How can a small helical protein cover a patch of aromatic rings and leucines while also satisfying the acidic loops around it? That was the problem posed to a 74-residue minibinder by this site on a DUF1579 domain-containing protein from Kineococcus. Every structure and outcome here was computed, and none was confirmed by experiment.

The target sequence: MTSFADRAGTWAGQNSFRLLATDEPRPAPASAVLGVQGPLTTLAYAWEHPTDGDQAGSLTVGPGPDDGSAVALWGDSWHQAPEAKVLTGHRDGASVTVGYDYAPGQWRWEITLTATDDGLELRMDNVPLEGDEERYAAMAARLHRT

The starting binder: VNFSEERLELIEEVAAILRPIVREELKERPGTQIEFARASSEMAKEFGLNDDEAAEVVKRILKFYRSLLKELHQ

A model of the two together, with the target as the first chain:
Amino acid sequence: MTSFADRAGTWAGQNSFRLLATDEPRPAPASAVLGVQGPLTTLAYAWEHPTDGDQAGSLTVGPGPDDGSAVALWGDSWHQAPEAKVLTGHRDGASVTVGYDYAPGQWRWEITLTATDDGLELRMDNVPLEGDEERYAAMAARLHRT
Amino acid sequence: VNFSEERLELIEEVAAILRPIVREELKERPGTQIEFARASSEMAKEFGLNDDEAAEVVKRILKFYRSLLKELHQ
């Protein structure tokens, strides 16, 4: 499991939001608190939707059953129905990527948390599993330590 | 997955019921593709469709959703 121990604390920056790949991304303030408890990384984050205002979410990530795998619990006040979701994925270097197929065979939601050289990056991709469409970032937050 | 002609008709009947609901909801506020995928899958199953049939309803609804949003965003 990728360790984020040196990233514990408070973070702030900008999120870029868009609903469709063809929309212009809308920048707005974002913030997060990253914690580490044993093998778990917790991220409580906040972002602003252009018309619906302040939103919040939570991602708790830990090691999965296989070498290099990751498991997470995710909830967000806007992106998904009121249900928390179990996500699965993997770590790769300074990143962990987890997701689920919200429309099996058709669409997948992926969340990537990256420890960058000078900060944190939280990215959420809408991933088409069929057809000619390309994956795109629906949300991309770039954060610096506060 | 292949569906019989009878099941394809039922799939489209359910999708046809859902499309105006999607249109009306998007007039009020933009919702996420995740929300509409979940809601359409749940509704299809309430009509008695199995998992594969519900997935086909979802496919038709998400195609409609994206097409409609592109029109509204012009």

Each design was built on and compared with the reference, the best binder so far, initially the starting one. Mutated residues always belong to the binder, and their contact partners to the target.

The first design was p.Thr32Ser/p.Gln33Met. Loop residue Thr32 had rested against Trp78 and His79, hydrogen-bonding to the latter's backbone, while Gln33 in helix 2 hydrogen-bonded to Tyr102 and touched Trp107. The pair ranked far lower. No reliable binding mode emerged, so neither mutation could be singled out.

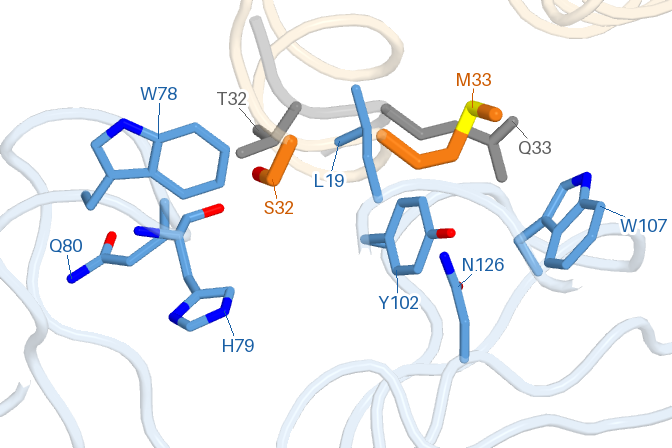
Overlay of p.Thr32Ser/p.Gln33Met on the reference pose, with old side chains gray, new ones orange, and target residues including Trp78, His79 and Tyr102 blue. Here and below, any dashes link polar atoms that lie close in one sampled model; the text counts only contacts that most of the models share.

In helix 3, p.Lys59Ser/p.Leu69Gly/p.His73Pro replaced, respectively, a salt bridge partner of Glu130, a leucine against Leu19 and Leu20, and a hydrogen bond partner of Asp23. Predicted binding was sharply reduced, and placement became uncertain. Besides removing those side chains, glycine and proline may have weakened the helix.

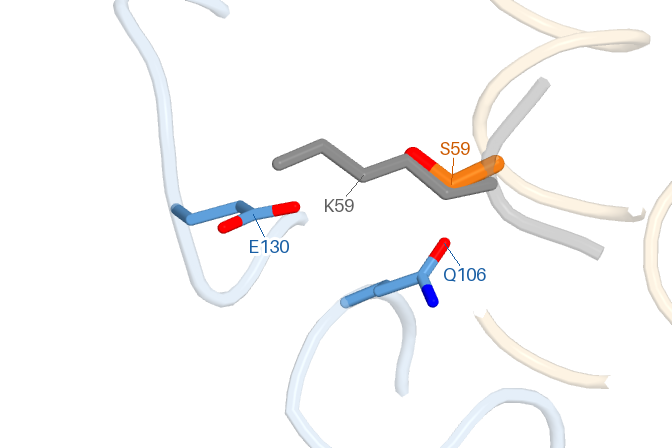
Overlay of p.Lys59Ser beside target Gln106 and Glu130.

Next, p.Ala37Gln/p.Leu69Asp altered the helix 2 alanine lying on Tyr102 and the leucine facing Leu19 and Leu20. The calculation strongly disfavored it and settled on no clear arrangement. A carboxylate beside leucines was plausibly costly, and glutamine may have crowded the tyrosine.

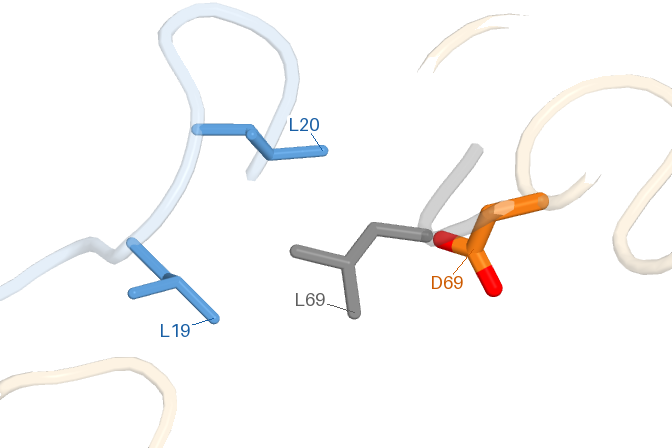
Overlay of p.Leu69Asp near target Leu19 and Leu20.

With p.Arg38Ile/p.Lys59Phe/p.Leu62Val, the salt bridge partners of Glu83 and Glu130 changed, along with a leucine grazing Ala103 and Trp107. This was expected to reduce affinity greatly. The new contacts were unresolved, but hydrophobic replacements could not have offset the glutamates' charges.

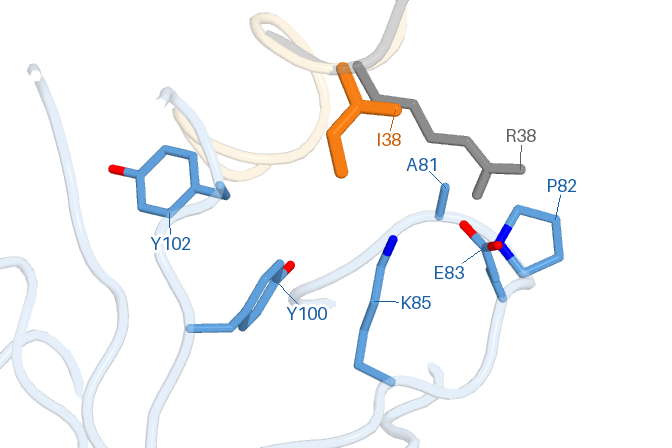
Overlay of p.Arg38Ile near target Glu83, Lys85 and Tyr102.

The design p.Thr32Asn/p.Leu69Asn put amides where the binder had met Trp78, His79 and the leucine pair. It ranked far below the reference. The binder repositioned, with Asn32 against Tyr102 and Asn69 lacking a stable partner, perhaps because a hydrophobic anchor was gone.

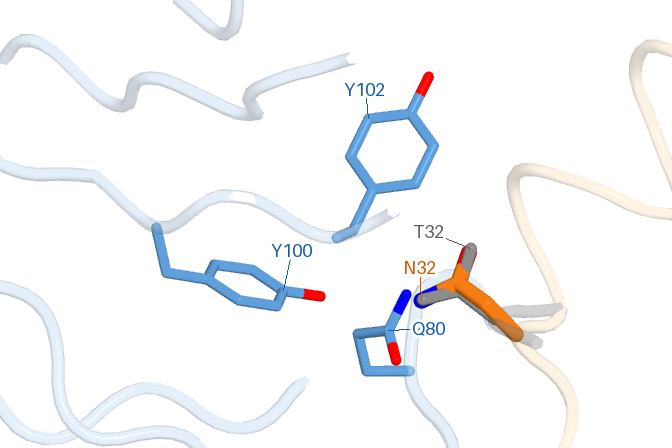
The p.Thr32Asn site near target Gln80, Tyr100 and Tyr102, with the reference overlaid on the new pose.

Both arginines in p.Arg38Ser/p.Arg66Leu had formed salt bridges, Arg38 with Glu83 and Arg66 with Glu133, the latter arginine also leaning on Trp107. Their replacement was predicted to destabilize the complex severely. No dependable geometry resulted, possibly reflecting poorer charge complementarity.

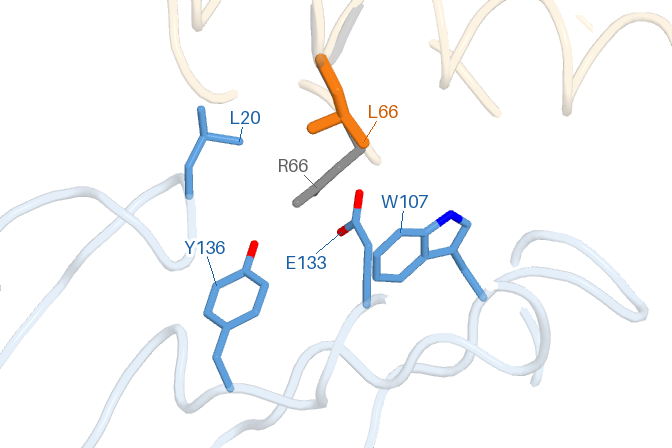
Overlay of p.Arg66Leu beside target Trp107 and Glu133.

Larger rings came with p.Ile34Tyr/p.Tyr65Trp. Ile34 in helix 2 had nestled against Tyr102 and Trp109, whereas Tyr65 only brushed Leu19. Predicted binding was reduced. In an altered pose, Tyr34 reached additional residues, including Leu19 and Trp78, and hydrogen-bonded to His79, while Trp65 made no lasting contact. The added bulk may have displaced a better overall fit.

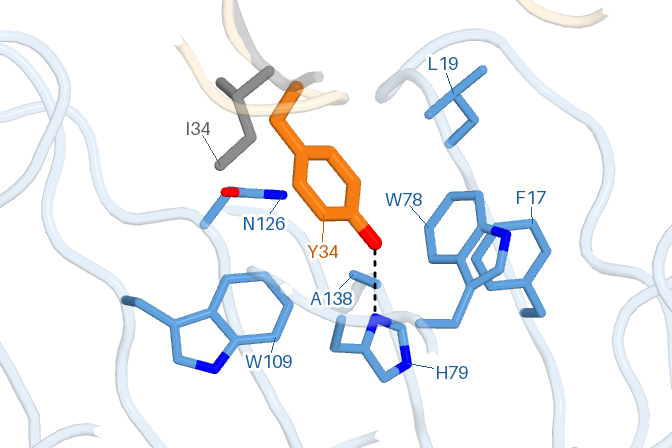
The p.Ile34Tyr site among target Trp78, His79 and Trp109, with the reference overlaid on the new pose.

Then p.Thr32Phe/p.Leu69Tyr placed aromatics at the positions facing Trp78, His79 and the leucine pair. The design ranked lower. Phe32 extended to Leu19 and Trp109, and Tyr69 kept both leucines, but the hydrogen bonds to target His79 and Asp23 disappeared. Extra packing apparently did not compensate.

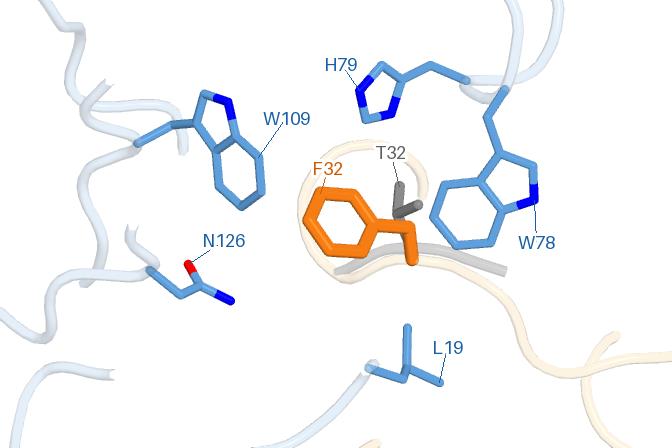
The p.Thr32Phe site among target Leu19, Trp78, His79 and Trp109.

In p.Gln33Ile/p.Ala55Asn, the glutamine had hydrogen-bonded to Tyr102, and the alanine's backbone, in helix 3, to Gln106. The combination was heavily disfavored by the calculation. Without a trustworthy placement, the contacts offered no explanation.

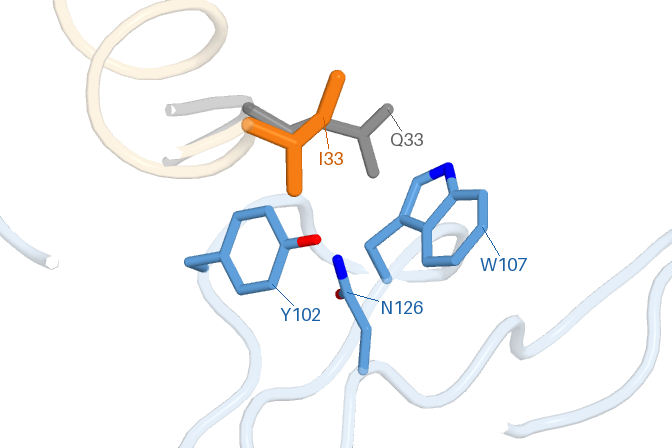
Overlay of p.Gln33Ile near target Tyr102 and Trp107.

Neighbors in helix 2 changed in p.Ala37Ser/p.Arg38Ala, one having touched Tyr102 and the other Glu83. Expected affinity fell steeply, and the binding mode was undefined. Polarity against the ring, loss of the salt bridge, or both could have contributed.

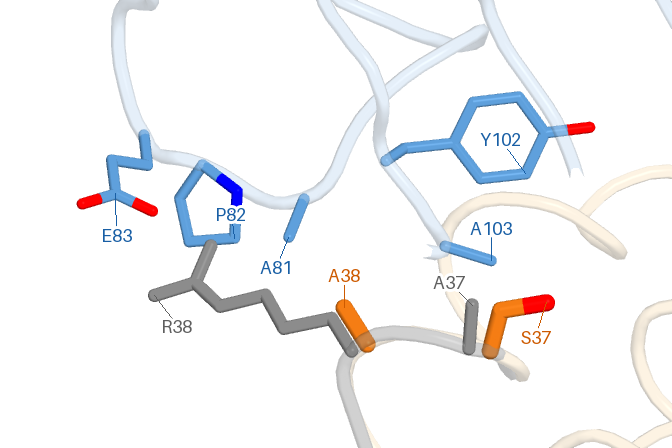
Overlay of p.Ala37Ser/p.Arg38Ala beside target Glu83 and Tyr102.

The design p.Gln33His/p.Ala37Thr/p.Val58Ser altered residues lying against Tyr102, plus a valine skimming Ala103 and Gln106. It ranked much lower and could not be placed with confidence. Branched threonine may have fitted poorly in alanine's space, though its effect was not isolated.

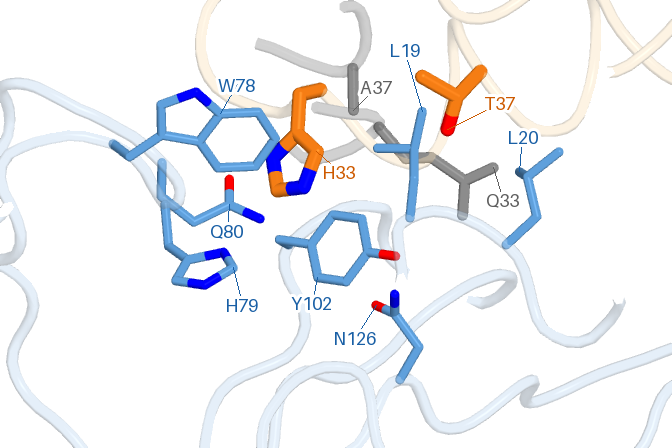
The p.Gln33His/p.Ala37Thr sites with target Trp78, His79 and Tyr102.

At the periphery came p.Gly31Glu/p.Glu35Asp/p.Lys70Asn. Gly31 had grazed Leu19, Lys70 had grazed Leu20 and Glu133, and Glu35 had no consistent partner. Predicted binding was greatly reduced, with no settled pose. Such light contacts hardly explained this; the loop may have needed glycine's flexibility, or the helices may have suffered from aspartate and asparagine.

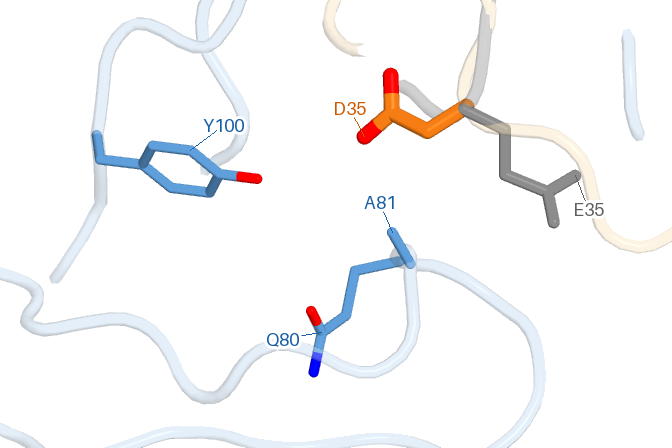
Overlay of p.Glu35Asp near target Gln80, Ala81 and Tyr100.

With p.Ala37Ile/p.Tyr65Met, the alanine on Tyr102 grew and the tyrosine brushing Leu19 lost its ring. The calculation disfavored this by a wide margin. Placement was again unreliable, and crowding at Tyr102 was one possible cause.

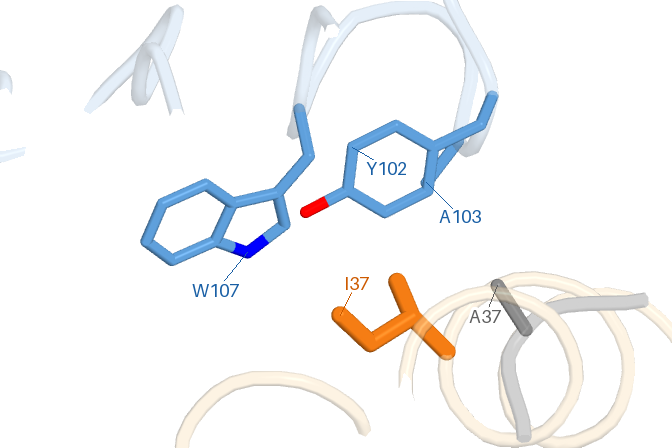
The p.Ala37Ile site beside target Tyr102, Ala103 and Trp107.

Next, p.Thr32Ser/p.Leu68Ala trimmed the threonine at Trp78 and His79 and a helix 3 leucine with no regular target contact. It ranked far higher and became the reference. Ser32 retained Trp78 and the bond to the His79 backbone, Ala68 stayed off the interface, and binder Lys70 settled against target Leu20. A subtle repacking of helix 3 was conceivable, but the contacts did not account for so large a gain, and neither mutation was tested alone.

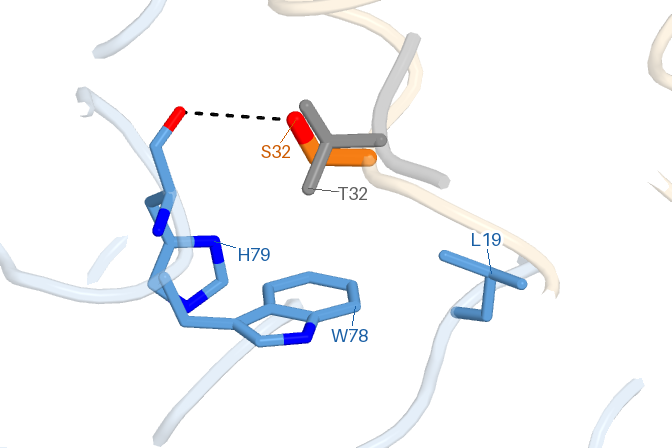
The p.Thr32Ser site with target Leu19, Trp78 and His79.

On that background, p.Ile34Leu/p.Val58Ala/p.Lys59Phe changed the isoleucine against Tyr102 and Trp109, a valine grazing Ala103, and the lysine paired with Glu130. A large loss of affinity was predicted, without a credible pose. As in the earlier Lys59 replacements, the missing charge may have mattered, as might leucine's different branching.

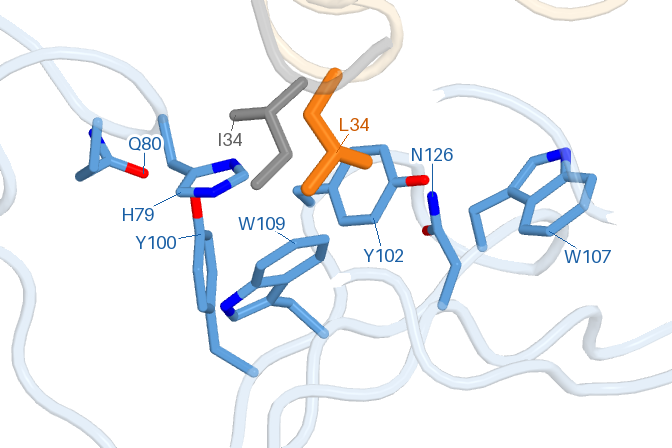
Overlay of p.Ile34Leu among target Tyr102, Trp107 and Trp109.

The design p.Asn2Glu/p.Pro30Glu/p.His73Arg introduced charges. In this reference, neither Asn2 nor His73 held a steady partner, and loop residue Pro30 lightly touched Leu19 and Trp78. Predicted binding was improved, and all three mutations were carried forward. Arg73 formed a salt bridge with Asp23, while the glutamates added no contacts. Binder Ile34 and Arg38 gained packing against Gln80 and Glu83, respectively, and binder Arg66 left Trp107. The new ion pair was a likely contributor, though never isolated.

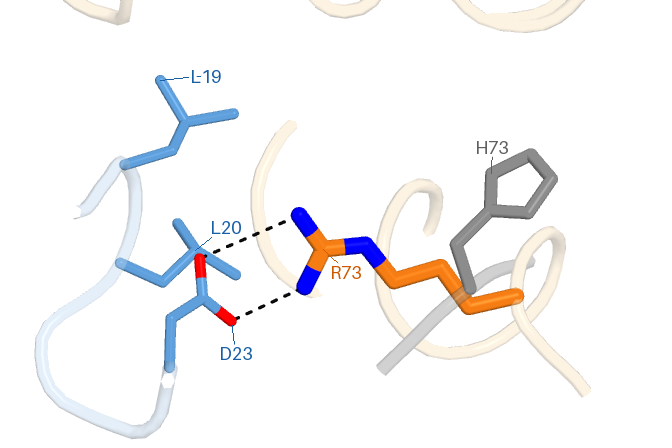
The p.His73Arg site near target Leu20 and Asp23.

In p.Gln33Met/p.Arg38Asp, the glutamine had engaged Tyr102 and Trp107, and the arginine Glu83 and the Ala81 backbone. Predicted binding was essentially unchanged, so the reference stayed. Met33 lay against both rings without the hydrogen bond, and Asp38 paired with target Lys85. Binder Ile34 gained Trp74 and binder Lys70 lost Leu20, while binder Glu42 no longer sat near the like charge of Glu83. Gains and losses probably cancelled. Ser32 with Met33 had fared very poorly in the starting binder, suggesting that context mattered.

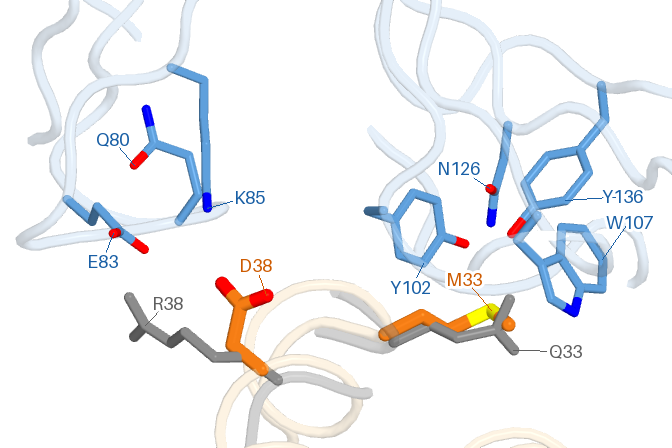
The p.Gln33Met/p.Arg38Asp sites with target Glu83, Lys85, Tyr102 and Trp107.

The best design overall carried p.Asn2Glu/p.Pro30Glu/p.Thr32Ser/p.Leu68Ala/p.His73Arg. It ranked far above the start, with a confidently predicted interface.

Its sequence: VEFSEERLELIEEVAAILRPIVREELKEREGSQIEFARASSEMAKEFGLNDDEAAEVVKRILKFYRSALKELRQ

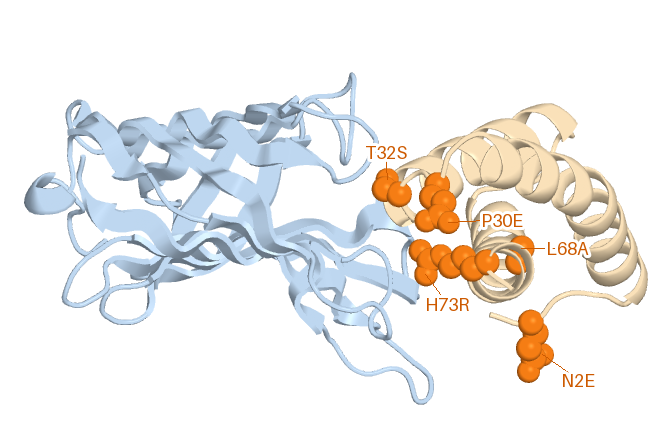
The whole final complex, with the target pale blue, the binder pale orange and side chains differing from the start as orange spheres.

What, then, did this target want? At the aromatic center, the predictions favored modest binder side chains: Ser32 bonding to the His79 backbone, Gln33 against Tyr102 and Trp107, aliphatic Ile34 against Tyr102 and Trp109, and small Ala37 on Tyr102. Hydrophobic Leu69 covered target Leu20. Around these, binder Arg29, Arg38, Lys59, Arg66 and Arg73 met target Asp52, Glu83, Glu130, Glu133 and Asp23, respectively, although aspartate at 38 was tolerated alongside methionine at 33.

Because mutations always came in groups, the cautions remained inferences. The predictions favored avoiding large rings at 32 and 34, replacements for Ala37, polar residues or glycine at 69, helix breakers within helix 3, and the removal of a salt bridge without another in its place.